Designing a minibinder against ferrous iron transport protein A

The starting design is a 64-residue minibinder with no well-defined position on its target, ferrous iron transport protein A from Bacillota.

Target sequence: MGRLRKRKGNAVAAEHKSLADSHVGDRGQISGFSTYEPKKIRKLMSLGIYPGLLIRLLQVFPAYVFQVGFTQFAVDREIAQEIQVTLTADRP

Starting design: GSLILALTLKDGKIKIKGDIDEDEEKELESAGFSDKYKKVKTDEEMEKFKQKVLNFVLKRLAKQ

A model of the two together, with the target as the first chain:
């Protein structure tokens, strides 16, 4: 018992996926963009969407809405598919 | 076809930033959405404004 049970360590470790494949309530961090279009990347970053941001997904229909601090971003599915996230594990 | 709209709700202020054309900007202004002038003093006002912004987003998505 001194070593503690690892209930959460291996089964639900951080997941790397697109925001579009995430579920409402998921929390995590933007890890990057899957698009290679410099113009699109610049647009996202100029609006405050960039790697390192801590996010919580609030809504997926009719638009993807995620929270970063005091800001909510609304994007369509095409943009959500291009935002890569590392989601934190859930807790029972 | 990409929709990006950022809504910042801080210190009783509401700011909207995004890819908004002139017609959409005028629509937001006529509905009372001006990020430079909007102060929200109660939680009820904040919720009503958020609902109006979400309806605007839904309207844009219906047009693609």
């Amino acid at each position: 018992m001194g070593r503690l049970r690892k209930r959460k360590g291996n089964a639900v470790a951080a997941e790397h996926k697109s925001l579009a494949d995430s579920h409402v309530g998921d929390r995590g961090q933007i890890s990057g963009f899957s698009t290679y279009e410099p113009k699109k990347i610049r647009k996202l970053m100029s609006l405050g969407i960039y790697p390192g941001l801590l996010i919580r997904l609030l809504q997926v229909f009719p638009a993807y809405v995620f929270q970063v601090g005091f800001t909510q971003f609304a994007v369509d599915r095409e943009i959500a598919q291009e935002i890569q996230v590392t989601l934190t594990a859930d807790r029972p | 076809g990409s929709l990006i709209l950022a809504l910042t709700l801080k210190d009783g202020k509401i700011k909207i930033k995004g890819d908004i054309d002139e017609d959409e900007e005028k629509e937001l202004e006529s509905a009372g959405f001006s990020d430079k002038y909007k102060k929200v003093k109660t939680d009820e006002e904040m919720e009503k404004f958020k609902q109006k912004v979400l309806n605007f987003v839904l309207k844009r998505l219906a047009k693609q």

All structures and binding effects here are computed estimates, and none has been tested by experiment. Each edit changes the binder and is judged against the reference, the best design so far.

1. G1E and L5E put acidic side chains at the binder's N-terminus and in its first strand, where neither old residue has a reliable contact. Do they leave predicted affinity intact? Result: No, it drops, and the starting design remains the reference. The binder's placement is still uncertain, so contacts cannot explain the loss or assign it to either edit.

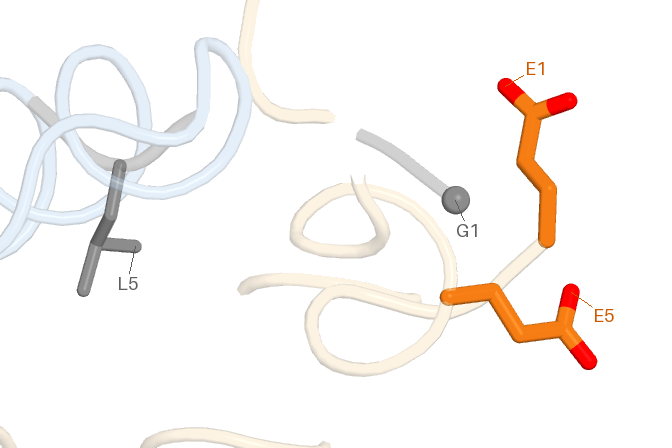
G1E and L5E, with the old binder laid onto the new pose, old side chains gray, new ones orange, and no target residue (otherwise blue) near enough to draw. Only one of the repeated predictions is pictured each time, with dashes for its possible hydrogen bonds; the text goes by what most predictions agree on, which may be fewer bonds.

2. L9A shortens a leucine in the first strand that has no established target partner. Should we expect this variant to bind better or worse? Result: Better; predicted binding improves, and L9A enters the reference. The binder now has a defined pose, with A9 making a backbone-to-backbone hydrogen bond to target F70. Alanine may help the strand settle along the target, though the bond itself needs no particular side chain.

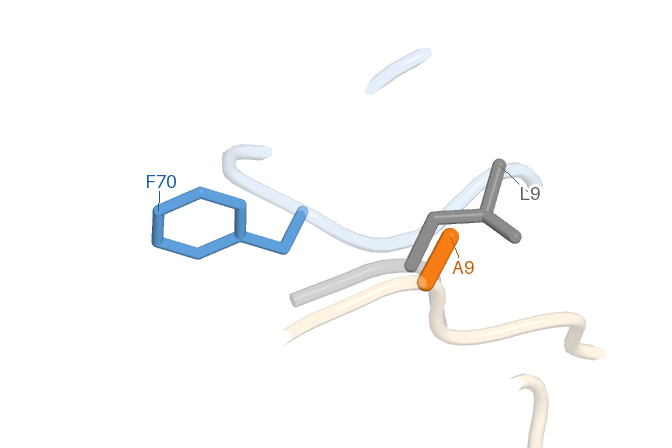
L9A with target F70.

3. L7A trims another first-strand leucine, whose backbone pairs with that of target Q72. Would it give us a better predicted binder? Result: No, a worse one, so L7 stays. The backbone bond survives and binder L54 gains contact with target Q59, but binder I4 loses target V75. The leucine may support the strand's position from within the binder.

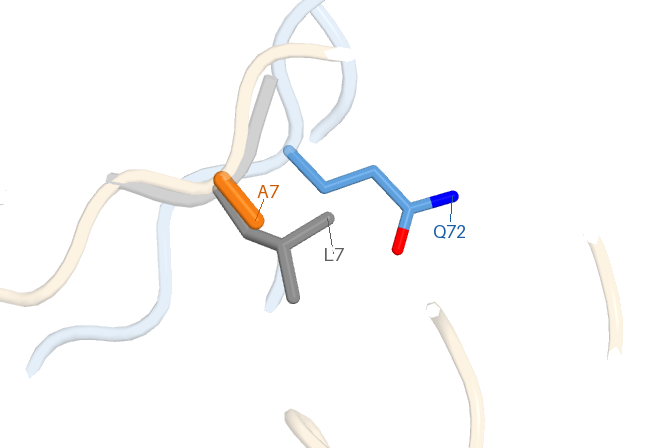
L7A with target Q72.

4. D19E lengthens a loop aspartate that forms a salt bridge with target K43. Would the models count it as an affinity-maturing change? Result: No, predicted affinity erodes, and D19 is kept. Glutamate preserves the bridge and also rests against K43, while binder L58 and A62 reach target A63 and P62, respectively. These added contacts do not explain the loss.

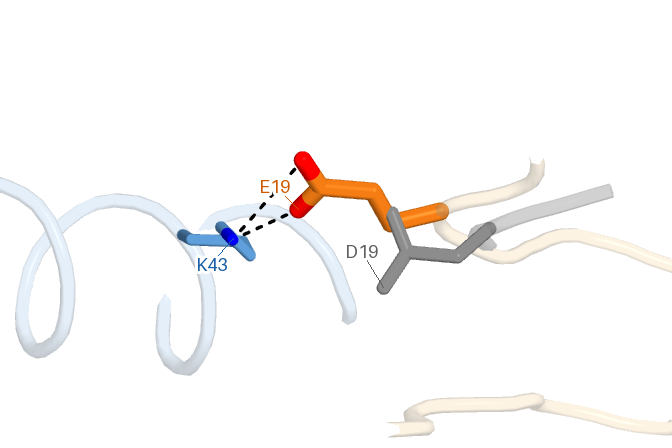
D19E with target K43.

5. A6L enlarges a first-strand alanine that lies against target F73. Should we worry about predicted binding? Result: Yes, it worsens sharply, and A6 stays. The binder no longer has a dependable pose. Probably a methyl group fits between the strand and the aromatic ring, whereas leucine pushes the paired backbones apart.

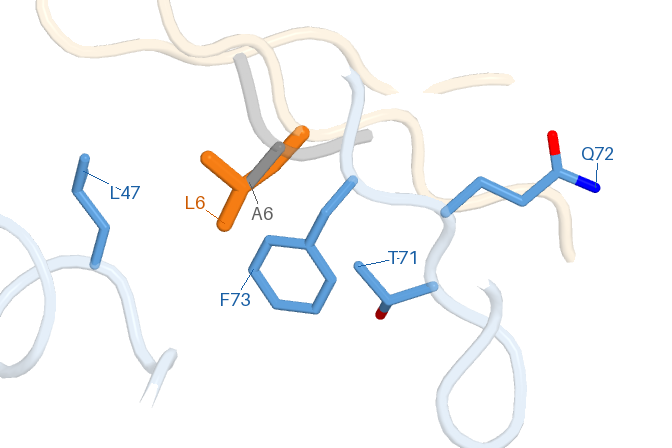
A6L with target L47, T71, Q72 and F73.

6. K50E reverses the charge of a lysine in the third helix that leans on target Q72. Does it leave computed affinity intact? Result: No, affinity is predicted to drop, and the edit is discarded. The pose becomes uncertain. A shorter, negatively charged side chain may be a poor substitute for the long hydrocarbon stem that lysine lays against Q72.

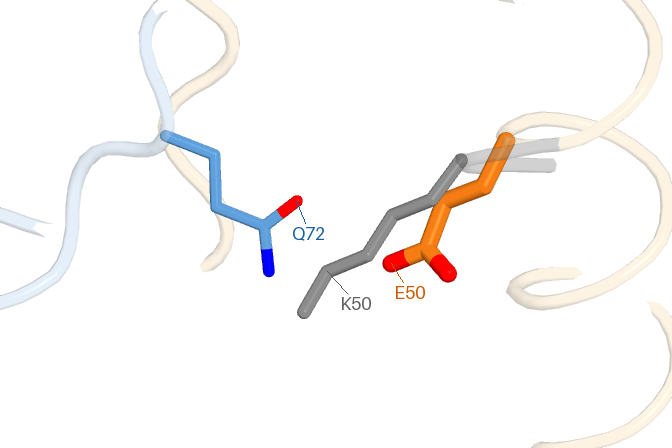
K50E with target Q72.

7. Q64E makes the binder's last residue acidic; the glutamine there has no lasting contact with the target. Is the variant expected to bind better or worse? Result: Worse; predicted binding drops, so Q64 remains. Glutamate finds no stable partner either. Repulsion from target D76 is conceivable, but no contact establishes a cause.

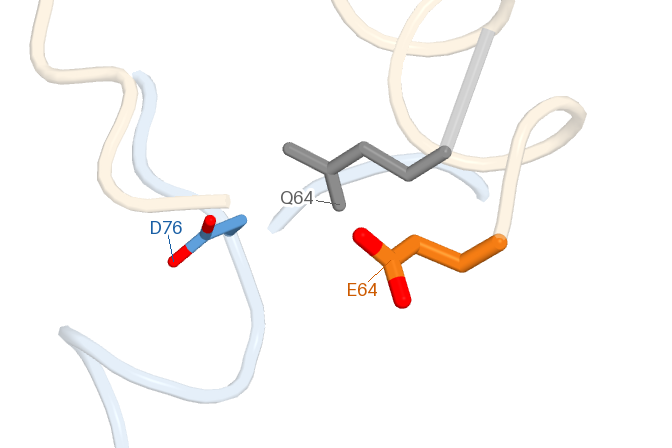
Q64E with target D76.

8. G18Y puts an aromatic ring on a loop glycine that only grazes target L47. Would ordering it give us a better binder, by prediction? Result: No, a worse one, and G18 stays. Tyrosine also just brushes L47, so its bulk buys little interface. The loop may need glycine's flexibility, perhaps to position neighboring D19.

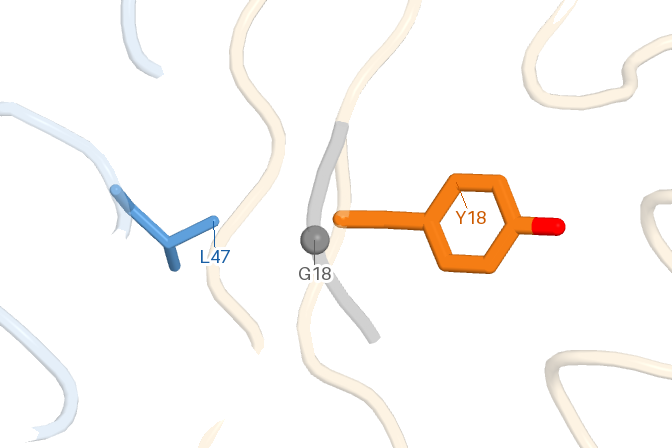
G18Y with target L47.

9. T8I replaces a first-strand threonine that rests against target F70 and hydrogen-bonds to target T71. Is this predicted to mature affinity? Result: No, computed affinity erodes severely, and T8 is retained. The defined pose is lost. Isoleucine keeps threonine's branched shape but is larger and has no hydroxyl, suggesting that the hydrogen bond, the close fit or both matter.

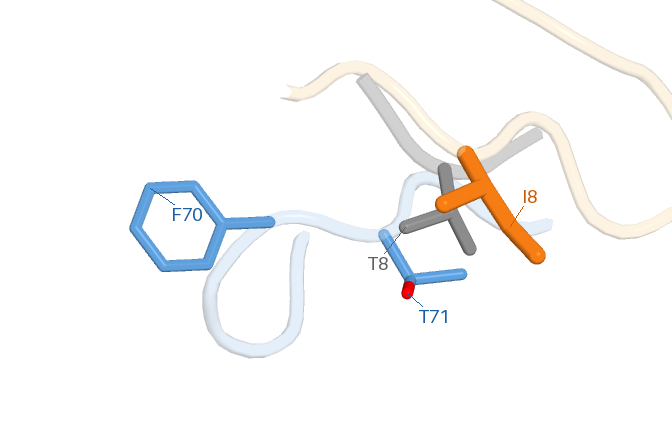
T8I with target F70 and T71.

10. A9R brings a long, positive side chain to the alanine whose backbone bonds to target F70. Might it wreck predicted binding? Result: No, it seems to leave binding about the same, and the reference keeps A9. The backbone bond persists. Binder Q51 gains a hydrogen bond to target Q59, while binder I4 loses target K43 and V75, and binder T8 loses its packing with F70. These shifts may offset one another, and evidently a large side chain can fit here.

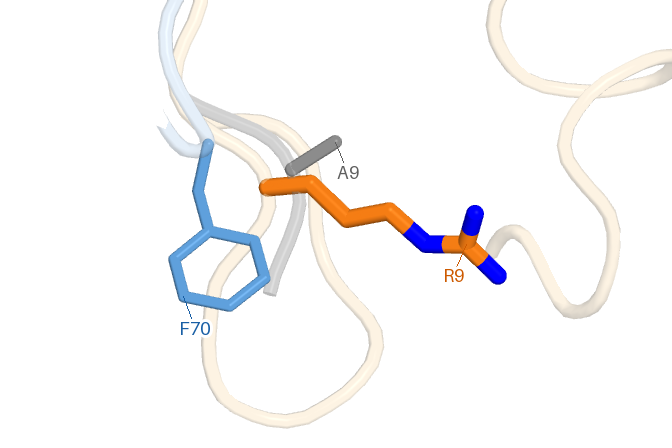
A9R with target F70.

11. A9S adds a hydroxyl to that same alanine, the backbone partner of target F70. Is predicted affinity left intact? Result: No, it drops, so A9 stays. Serine makes the same backbone bond, and the contacts offer no explanation. With arginine tolerated and both serine and leucine less favorable, size alone cannot set the preference.

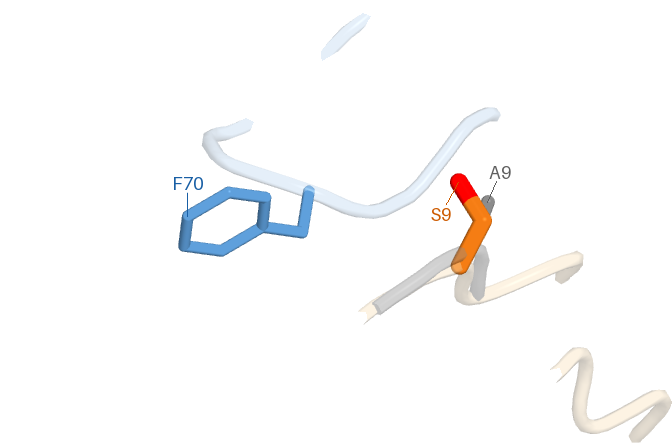
A9S with target F70.

12. I4M and T8G change the first strand in two places. I4 nestles among target K43, L44, L47, V75 and I79, while T8 touches target F70 and hydrogen-bonds to T71. Should we expect better or worse binding? Result: Far worse in the prediction, and neither edit is kept. The binder loses its settled placement. Methionine may fit the hydrophobic pocket poorly, and glycine removes threonine's side chain altogether, but their effects cannot be separated.

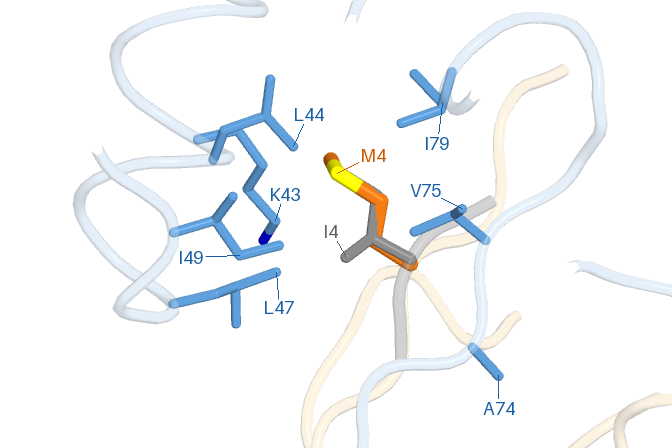
I4M with target K43, L44, L47, I49, A74, V75 and I79.

13. T8N, on its own, offers a different polar group in place of the threonine that meets target F70 and T71. Would it give a better predicted binder? Result: No, a far worse one, and T8 remains. Again no reliable pose emerges. Taken with isoleucine, this suggests that neither branching nor polarity suffices; threonine combines a compact, strand-favoring shape with a well-placed hydroxyl.

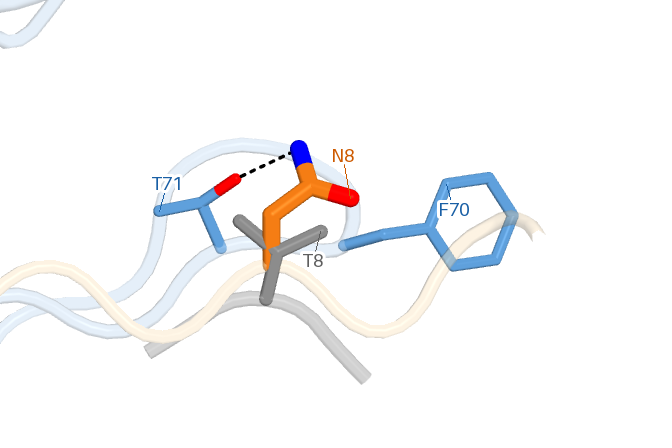
T8N with target F70 and T71.

14. S2P changes a serine in the N-terminal loop that touches target I79. Would we call it affinity-maturing in the models? Result: Yes, predicted affinity improves, and P2 joins the reference. Proline keeps the contact with I79. Its nonpolar ring probably suits isoleucine better, and it may stiffen the approach to the first strand.

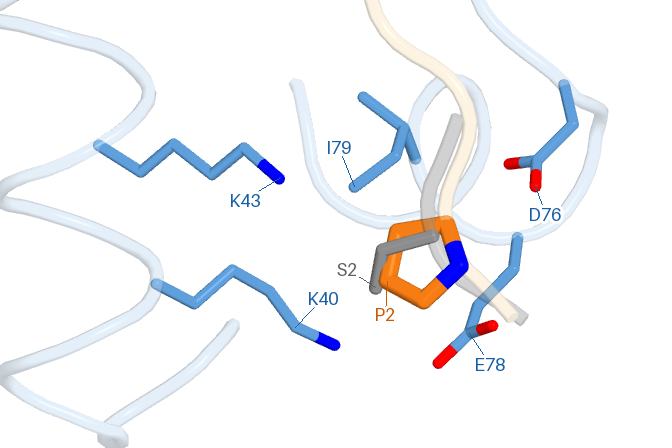
S2P with target K40, K43, D76, E78 and I79.

15. Q51R lengthens and charges a third-helix glutamine that has no persistent target contact. Is there cause to worry about predicted binding? Result: No, the edit should enhance it, and R51 is carried forward. Arginine lies against target L58 and Q59 and hydrogen-bonds to that leucine's backbone, while its own backbone bonds to target Q72. Binder E47 also gains a salt bridge with target R56, packing against target L58 and a bond from its backbone to Q72. Arginine's reach seems to draw this helix more fully into the interface.

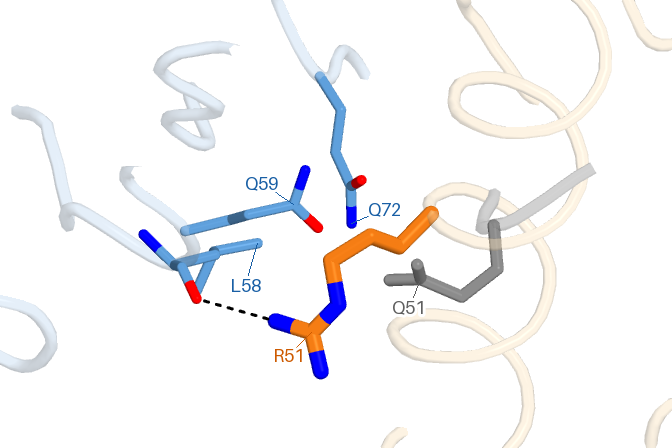
Q51R with target L58, Q59 and Q72, the old binder laid onto the new pose.

16. L3Y replaces a loop leucine that rests against target D76 and hydrogen-bonds to it through the backbone. Does modeled affinity stay intact? Result: No, it falls steeply, and L3 is kept. The D76 contacts survive, and binder V57, L58 and L61 gain target A74, P62 and A63, respectively. However, binder E47 loses its hold on target R56, L58 and Q72. The bulkier ring may tilt the helix, trading valuable contacts for less useful ones.

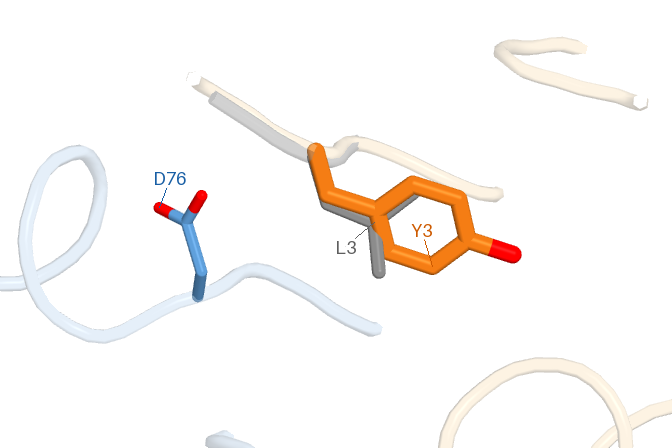
L3Y with target D76.

17. E25L and K50M replace two charged residues with hydrophobic ones. E25, in the first helix, has no regular target partner; K50 now touches target Q72 and hydrogen-bonds to the backbone of target F70. Is the pair predicted to bind better or worse? Result: Better, and both edits enter the reference. M50 gives up the hydrogen bond but lies against target T71 and Q72, and binder L58 gains target P62. L25 still has no consistent contact. A flexible, uncharged chain plausibly suits position 50, though neither edit is tested alone.

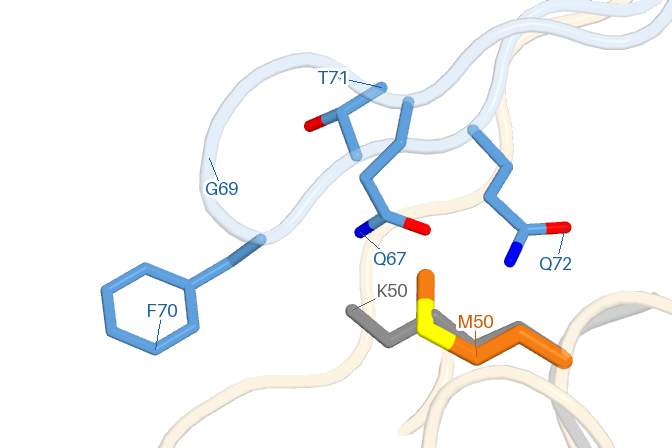
K50M with target Q67, G69, F70, T71 and Q72.

18. M50Y and L54F put aromatic rings on the third helix, where M50 touches target T71 and Q72, and L54 touches target Q72 and A74. Would they give us a better predicted binder? Result: No, a far worse one, and both are dropped. Y50 bonds to the target's F70 backbone and keeps Q72 but loses T71; F54 adds target V65. Binder E47 and R51 both lose their packing with target L58, and E47 loses its bond to Q72. The rings may crowd the helix out of position, with either or both responsible.

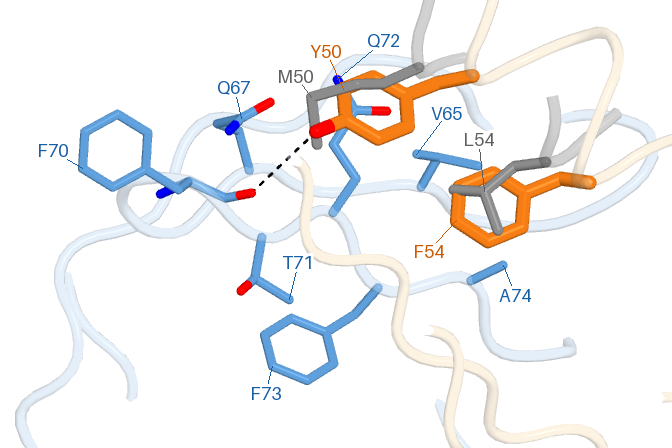
M50Y and L54F with target V65, Q67, F70, T71, Q72, F73 and A74.

19. A9L restores leucine where the binder's backbone pairs with target F70, and K17R changes a second-strand lysine that just skims target L47. Is the pair expected to mature affinity? Result: No, predicted affinity erodes, and the reference stands. L9 keeps the backbone bond and R17 hydrogen-bonds to the backbone of target L47, but binder L58 loses target P62. The loss fits the earlier preference for alanine over leucine, although K17R could contribute.

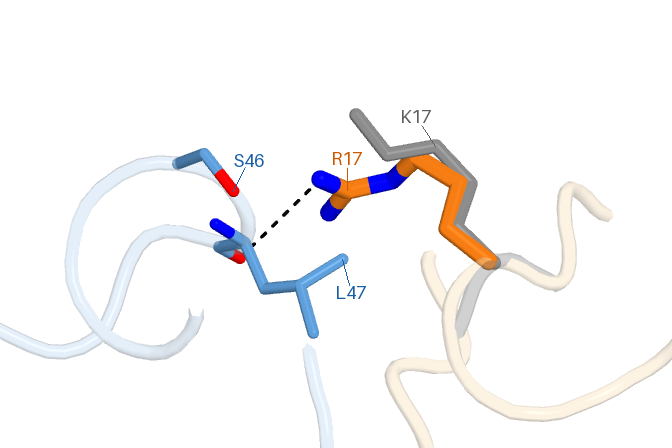
K17R with target S46 and L47.

The best design comes from trial 17 and carries S2P, L9A, E25L, K50M and Q51R. It has a well-defined modeled interface and is predicted to bind far better than the starting design.

Final design: GPLILALTAKDGKIKIKGDIDEDELKELESAGFSDKYKKVKTDEEMEKFMRKVLNFVLKRLAKQ

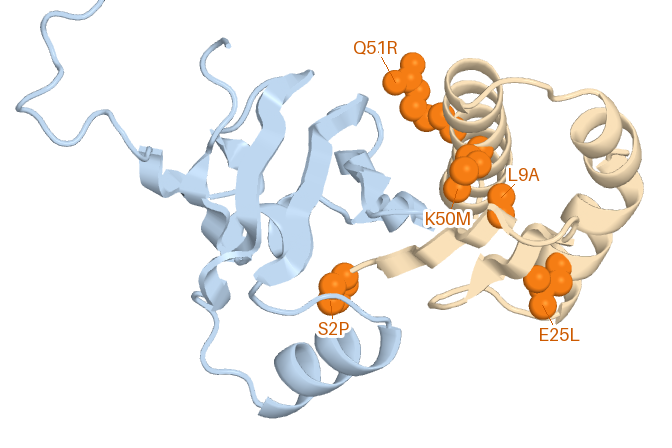
The final complex, with the target pale blue, the binder pale orange and side chains that differ from the start as orange spheres.

What does this target want? The predictions favor a binder strand whose backbone, at positions 3, 5, 7 and 9, pairs with target D76, A74, Q72 and F70. Along it they favor proline at 2 against target I79, a small alanine at 6 against target F73, and threonine at 8 for target F70 and T71. Isoleucine at 4 occupies the pocket of target K43, L44, L47, V75 and I79. Leucine is preferred at 3 and 7, alanine or arginine at 9, and a short acid at 19 for target K43.

The third helix supplies the other contact surface. Here the models favor glutamate at 47 for target R56, arginine at 51 for the target's L58 backbone, and flexible aliphatic side chains at 50, 54 and 58 across target T71, Q72, A74, P62 and A63.

The predictions argue against extra bulk at binder positions 3, 6 and 18, replacing T8, glutamate at 50 or 64, and aromatic rings at 50 and 54 together. Added contacts alone are a poor guide, since several variants gain them while their predicted binding falls.